Researcher: The target is the DUF2283 domain-containing protein from Amycolatopsis.

Target sequence: MNYPRVRWDRSANAASIDLGESSGPRRGLPVEDGDGNVVAVLRFSPEGELVEVELLEADVQLPKIFRD

Starting binder sequence: NFDFEKTLNEIKELFKKYKNPFLDFLIWLYERAEKRFEMSEKEKKSLLEFVLGMAELVVEDIEKEEEEEEEEEEEEQ

Here is the predicted structure of the unmutated complex.
């Protein structure tokens, strides 16, 4: 178990920050900016623990310390 | 007991001090999610803990960069 884990897909300009495992269906909350674009997705375990943060504009959202 | 208001205020103070856009994004992310979705107390706590953890890492990186800039200025003199 190696968390947090950053996965960056440069071709899709998307990144995921993995924070843990989920024992069941995850609850996904798509966070929109003022223009209606989904810029992040928060995923929670059924127990309410945040297990993933997906960033959909990674080139402007990720600080350099998380870039490989 | 976990104090949501205190924790969020601490992060806002870090933004005032460092003016880093990612700190602003983290604050925005928490507040937007709380406003737009019905989150349980556990979900809100878990998200704010993530936001605080990320903010602390970013502040540490900012401070390291400031130290490196000071060293470079001294070498140029």
């Amino acid at each position: 178990m190696n968390y947090p884990r950053v996965r960056w897909d440069r071709s899709a300009n998307a990144a995921s920050i993995d924070l843990g495992e989920s024992s069941g269906p995850r609850r996904g909350l798509p966070v929109e900016d003022g223009d209606g674009n989904v810029v992040a997705v928060l995923r929670f375990s059924p127990e309410g623990e945040l297990v993933e943060v997906e960033l959909l504009e990674a080139d402007v959202q990720l600080p350099k310390i998380f870039r490989d | 007991n976990f104090d949501f208001e205190k924790t969020l205020n601490e992060i806002k103070e870090l933004f005032k001090k460092y003016k880093n856009p990612f700190l602003d994004f983290l604050i925005w992310l928490y507040e937007r999610a709380e406003k737009r979705f019905e989150m349980s107390e556990k979900e809100k706590k878990s998200l704010l803990e993530f936001v605080l953890g990320m903010a602390e890492l970013v502040v540490e990186d900012i401070e390291k960069e400031e130290e490196e800039e000071e060293e470079e200025e001294e070498e140029e003199q």

The structures and binding outcomes discussed here are all computed, not measured.

The first mutation is R36Q, in the binder's second helix, where Arg36 has no steady contact with the target. What happens?

Modeller: The mutant comes out level with the starting design in the prediction. Gln36 rests against the target's Val31 and Glu32 and hydrogen-bonds to the Glu32 backbone. The binder's Arg32 already holds that stretch, so the addition may be redundant.

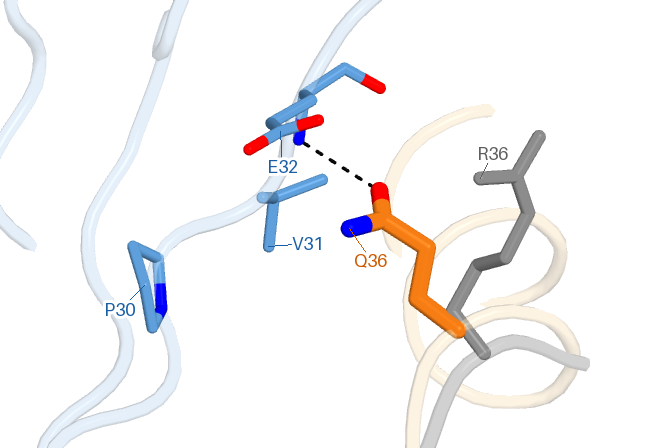
R36Q near target Pro30, Val31 and Glu32, with the old side chain gray, the new one orange and target residues blue. Dashes in these pictures mark polar contacts in a single prediction; the description keeps to bonds found in a majority of the models.

Researcher: Ser46, in the binder's third helix, touches the target's Glu49 and Leu50 and hydrogen-bonds to the Leu50 backbone. What does S46K do?

Modeller: The prediction puts it neither ahead nor behind. Lys46 forms a salt bridge with Glu49 but gives up Leu50, hydrogen bond included. One polar interaction appears to pay for the other.

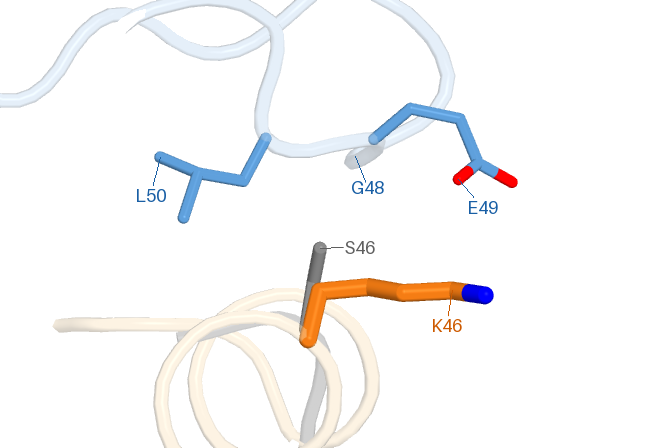
S46K beside target Gly48, Glu49 and Leu50.

Researcher: Farther along that helix, Glu65 lies against the target's Lys64 and forms a salt bridge with it. How does E65A fare?

Modeller: Predicted binding is about the same. Ala65 has no steady target contact, while the binder's Phe25 picks up the target's Gln61. The bridge may be worth little, as is common when water competes for both charges.

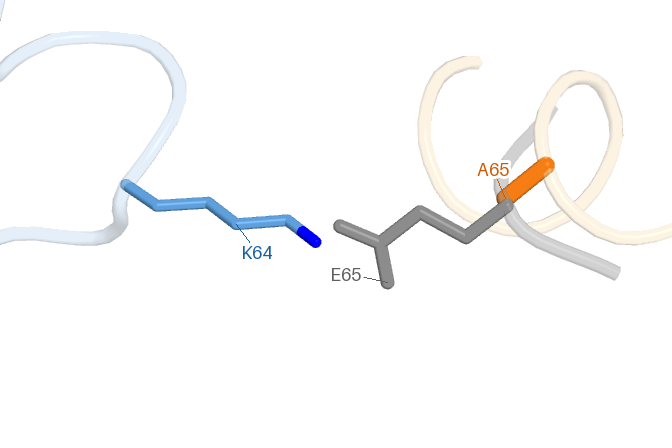
E65A with target Lys64.

Researcher: What about E74N? Glu74 is near the binder's C-terminus, with no lasting hold on the target.

Modeller: It ties with the starting design in the prediction. Asn74 makes no steady contact either, so this charge probably matters little. The bridge from binder Glu65 to target Lys64 also drops out, at no evident cost.

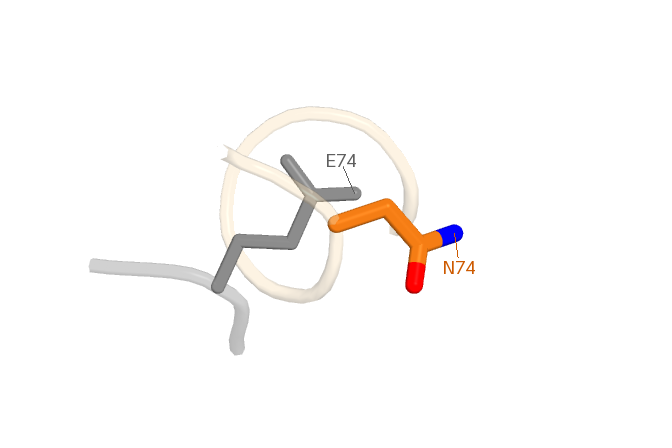
E74N, with the old binder laid onto the new pose and no target residue close enough to draw.

Researcher: E65K reverses the charge of the glutamate that pairs with the target's Lys64. Where does that land?

Modeller: Level again in the prediction. Lys65 has no steady target contact, and binder Phe25 once more reaches target Gln61. A flexible lysine can presumably turn away from a like charge. None of these mutations is kept.

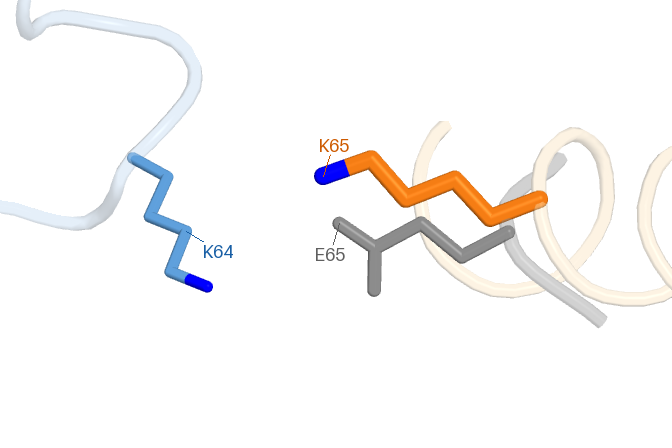
E65K with target Lys64.

Researcher: Ile11 sits in the binder's first helix and makes no steady target contact. What comes of I11V?

Modeller: This mutant comes out ahead in the prediction and becomes the best design so far. Val11 has no steady contact either, and the Glu65 bridge to target Lys64 is lost, so the contacts don't explain the gain. Valine is one carbon smaller, which might let the binder's helices fit together more comfortably.

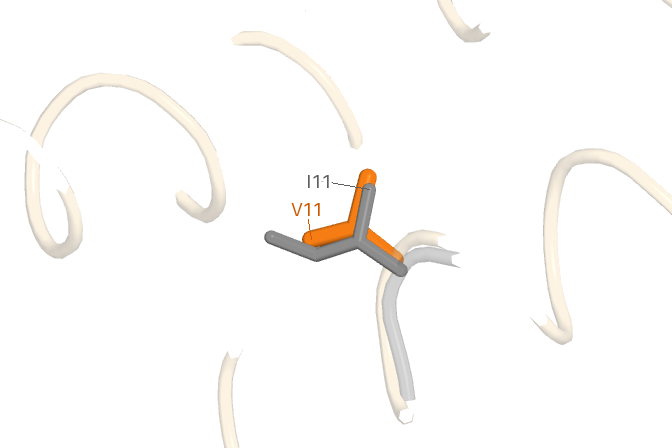
I11V, with no target residue close enough to draw.

Researcher: With Val11 carried forward, next is E38K, in the loop between the binder's second and third helices. The backbone of Glu38 hydrogen-bonds to the target's Arg27. Does the swap matter?

Modeller: It draws level with the best design so far in the prediction. Lys38 makes the same bond, and the Glu65 bridge to target Lys64 returns. A bond made by the backbone can survive a change of side chain, which probably explains the tolerance.

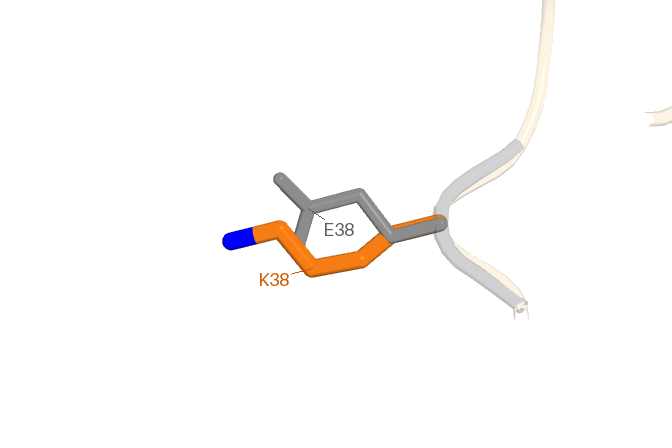
E38K, with no target residue close enough to draw.

Researcher: The binder's Val11 has no steady target contact. How does V11L compare?

Modeller: In the prediction it falls behind, so valine stays. Leu11 gains no contact, leaving the interface without an explanation. Both isoleucine and leucine are larger than valine and fare less well, which suggests limited room within the binder.

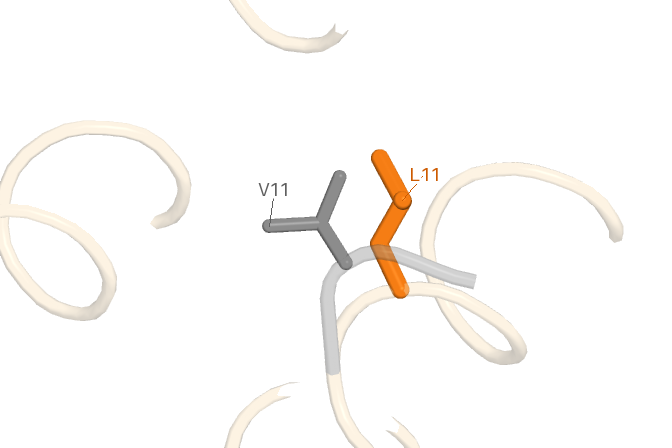
V11L, with no target residue close enough to draw.

Researcher: Asp61, in the binder's third helix, leans on the target's Ile65. And D61E?

Modeller: The predicted standing hardly moves. Glu61 has the same charge on a longer side chain and still touches Ile65, so the extra reach seems to find nothing useful.

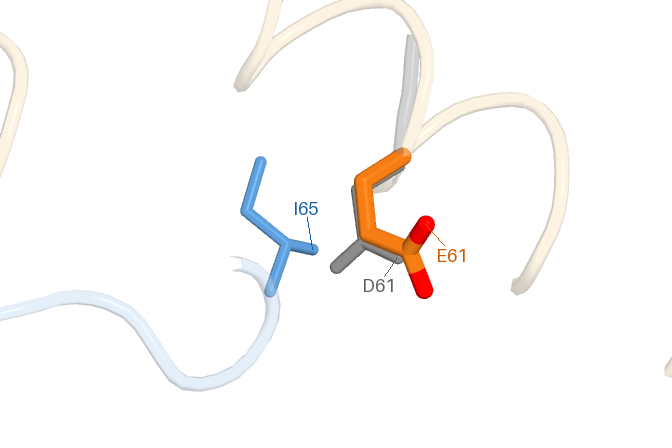
D61E next to target Ile65.

Researcher: In the binder's second helix, Phe25 makes a hydrophobic contact with the target's Leu55. What follows from F25K?

Modeller: The mutant keeps pace with the best design so far in the prediction. Lys25 leaves Leu55 and only grazes the target's Val60. However, binder Phe22 gains target Val60 and Leu62, and binder Met54 gains target Pro63, so the neighbours may be compensating.

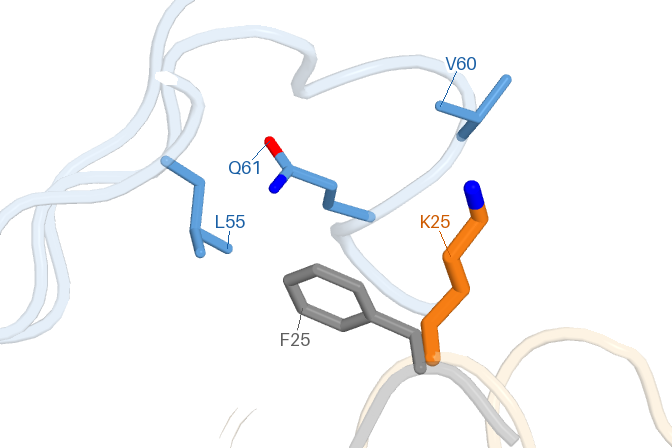
F25K among target Leu55, Val60 and Gln61.

Researcher: One turn earlier, the binder's Phe22 rests on Gln61 and Pro63 in a target loop. What does F22I give?

Modeller: The prediction places it ahead, making it the best design so far. Ile22 keeps both contacts. The binder's Met54 now reaches target Ile17 and Pro63, and the Glu65 bridge to Lys64 returns, though binder Asp61 loses target Ile65. Removing the rigid ring may let the third helix settle more closely against the target.

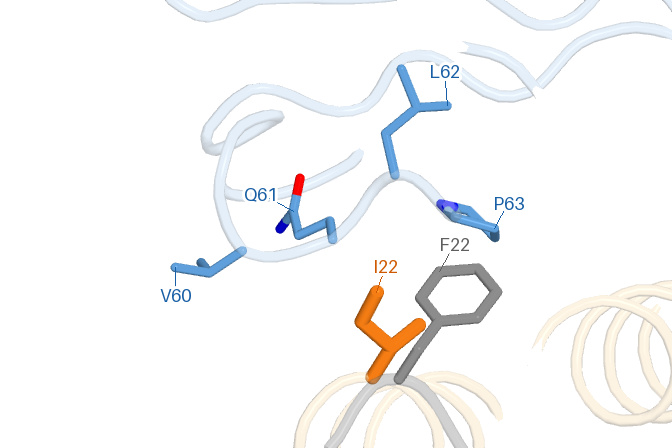
F22I against target Val60, Gln61, Leu62 and Pro63.

Researcher: The design now carries Val11 and Ile22. Its Lys42, early in the third helix, touches the target's Gly48 and Glu49 and forms a salt bridge with the latter. How does K42P do?

Modeller: There is no real change in the prediction. Pro42 keeps only Gly48, while the binder's Glu43 gains a backbone-to-backbone hydrogen bond with that glycine. Proline is often tolerated at the start of a helix, and the new bond may offset the lost bridge.

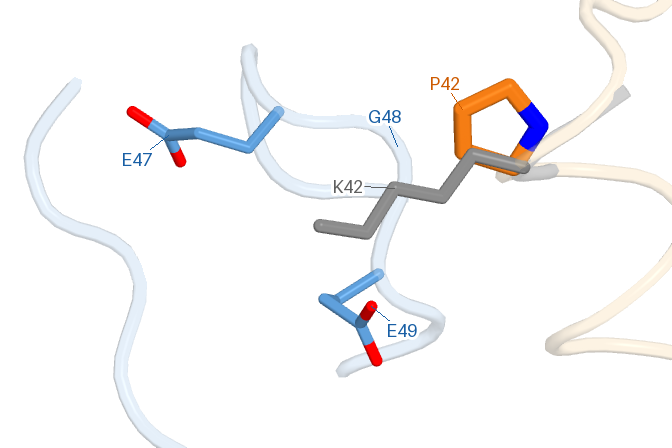
K42P beside target Glu47, Gly48 and Glu49.

Researcher: The binder's Leu57, in the same helix, lies against Ile65 and Phe66 of a target helix. What about L57I?

Modeller: The two designs are about even in the prediction. Ile57 holds Phe66 but loses Ile65, and elsewhere binder Phe37 gains target Val31. Either hydrophobic shape seems adequate here.

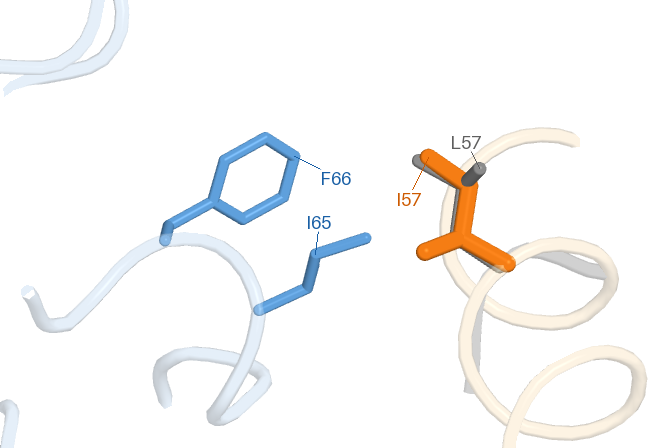
L57I facing target Ile65 and Phe66.

Researcher: I22R puts a positive charge where the binder's isoleucine touches target Gln61 and Pro63. What is the result?

Modeller: It finishes alongside the best design so far in the prediction. Arg22 hydrogen-bonds to the backbone of the target's Asp59 and Leu62 and touches Val60 and Lys64. It also sits near the positive charges of Lys64 and Arg67, so repulsion may cancel what the bonds add. Ile22 stays.

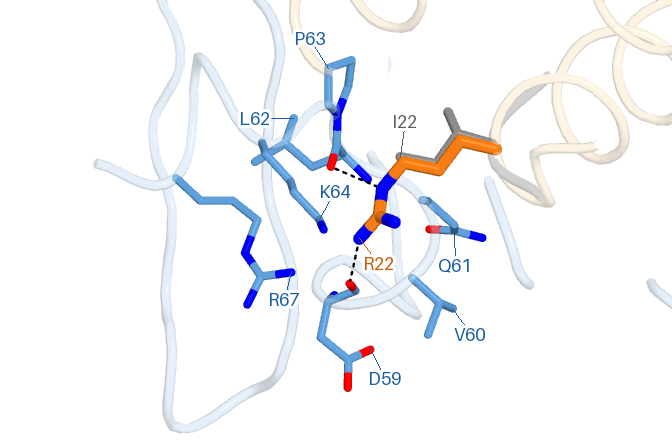
I22R with the target stretch from Asp59 to Lys64, plus Arg67.

Researcher: S46K comes up again, now alongside Val11 and Ile22. The serine still touches target Glu49 and Leu50 and bonds to the Leu50 backbone. How does it go this time?

Modeller: Once more the prediction shows a draw. Lys46 trades Leu50 for a salt bridge with Glu49, and binder Lys42 bonds to the backbone of target Glu47. In both backgrounds binder Glu43 also stops lying against target Arg27, so gains and losses seem to balance.

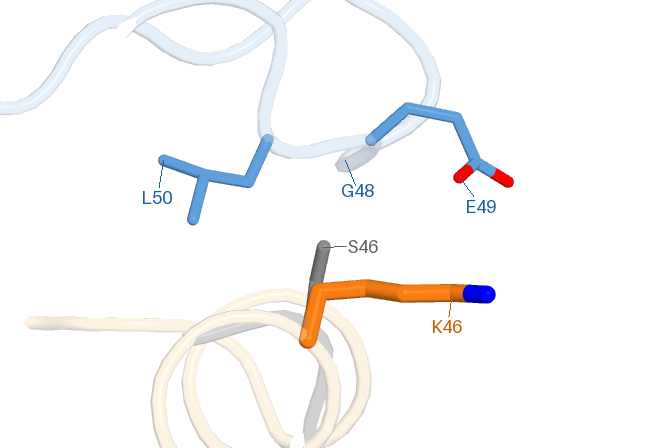
S46K in the updated binder, with target Gly48, Glu49 and Leu50.

Researcher: The binder's Phe25 now touches both Leu55 and Gln61 of the target. What does F25H change?

Modeller: Little, as far as predicted binding goes. His25 stays against Gln61 and hydrogen-bonds to it but loses Leu55, and binder Leu29 slips off target Leu42. The polar bond may make up for the lost hydrophobic contacts.

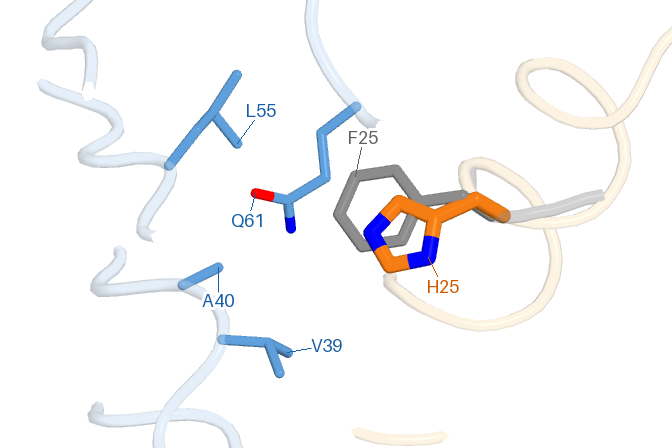
F25H near target Val39, Ala40, Leu55 and Gln61.

Researcher: That same Leu29, in the binder's second helix, sits against Val31 and Leu42 on the target's strands. How does L29Y turn out?

Modeller: It comes out far behind in the prediction. Tyr29 loses both partners, instead touching the target's Ala40 and Gln61 and hydrogen-bonding to Gln61. Binder Phe25 also shifts from target Leu55 to Val60. The ring probably cannot fit where leucine does, and disturbs its neighbour.

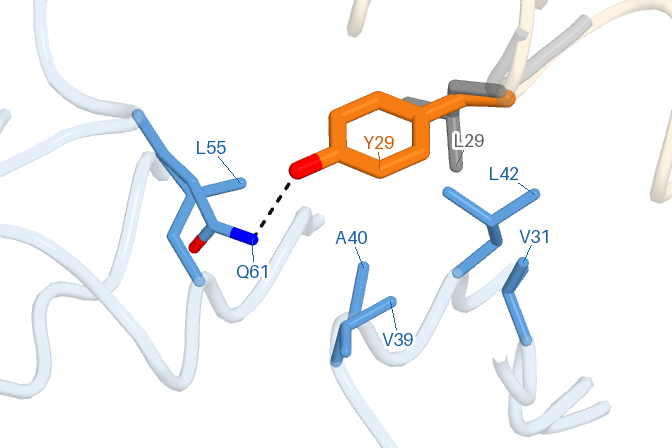
L29Y among target Val31, Val39, Ala40, Leu42, Leu55 and Gln61.

Researcher: And L29W, replacing the leucine that touches target Val31 and Leu42 with a larger, mostly hydrophobic side chain?

Modeller: The prediction leaves it trailing by a wide margin. Trp29 keeps Val31 and reaches the target's Ala40 and Val53, but misses Leu42. Binder Phe25 again loses target Leu55, and binder Ile22 loses target Pro63. The bulk likely pushes the helix out of its fit.

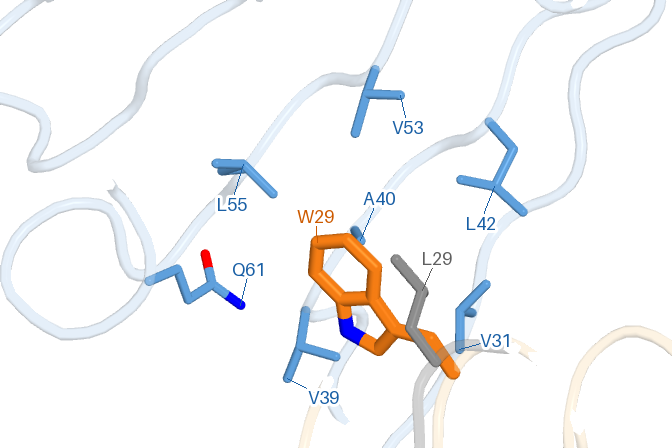
L29W with target Val31, Ala40, Leu42, Val53 and Leu55.

Researcher: L29K puts a flexible, charged side chain in place of that leucine against target Val31 and Leu42. How does it compare?

Modeller: This mutant also lands far behind in the prediction. Lys29 abandons both residues, touching target Ala40 and hydrogen-bonding to Gln61. Binder Phe25 loses target Leu55 here too. A charge is probably costly in such a hydrophobic spot. Taken together, the replacements suggest that the site needs both leucine's compact shape and its nonpolar character.

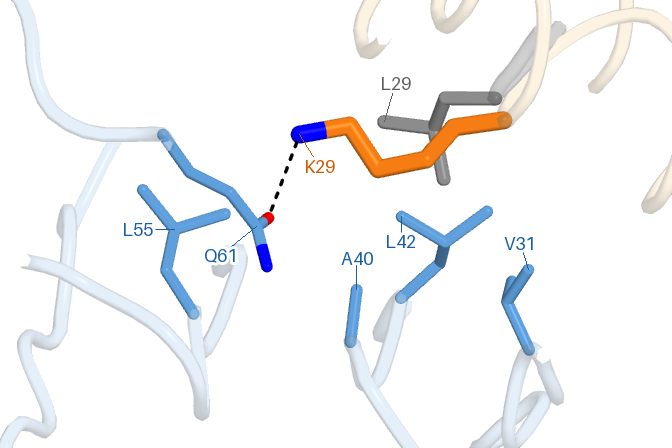
L29K among target Val31, Ala40, Leu42, Leu55 and Gln61.

Researcher: Which design is best overall?

Modeller: The one carrying I11V and F22I. It comes out far ahead of the start in the prediction, with a confidently modelled interface.

Final binder sequence: NFDFEKTLNEVKELFKKYKNPILDFLIWLYERAEKRFEMSEKEKKSLLEFVLGMAELVVEDIEKEEEEEEEEEEEEQ

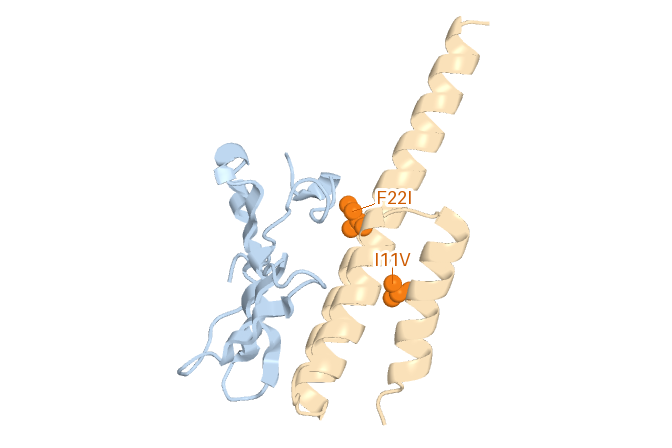
The final complex, with the target pale blue, the binder pale orange and the side chains changed by I11V and F22I as orange spheres.

Researcher: So what does this target want from a binder?

Modeller: The predictions favor hydrophobic side chains fitted to its strands. The binder's Leu29, against target Val31 and Leu42, is the most demanding position tested. Around it, binder Trp28 covers target Val31 and Val39, Leu47 meets target Leu42 and Phe44, and Phe50 meets target Ile17, Leu19, Leu50 and Val53. Binder Met54, Leu57 and Val58 extend this surface over target Pro63, Ile65 and Phe66. Binder Arg32 bonds to the backbone of target Glu32 and Asp33, and Glu43 pairs with target Arg27. Apart from Leu57, these surrounding residues are never mutated, so their roles are inferred from contacts alone.

The predictions also favor isoleucine over phenylalanine at binder position 22, with arginine about as good, and a small valine at position 11, away from the interface. Binder positions 25, 36, 38, 42, 46, 57, 61, 65 and 74 tolerate the changes tried, and new hydrogen bonds or salt bridges there bring no clear predicted gain. The things to avoid are leucine at position 11 and, above all, a large ring or a positive charge at position 29.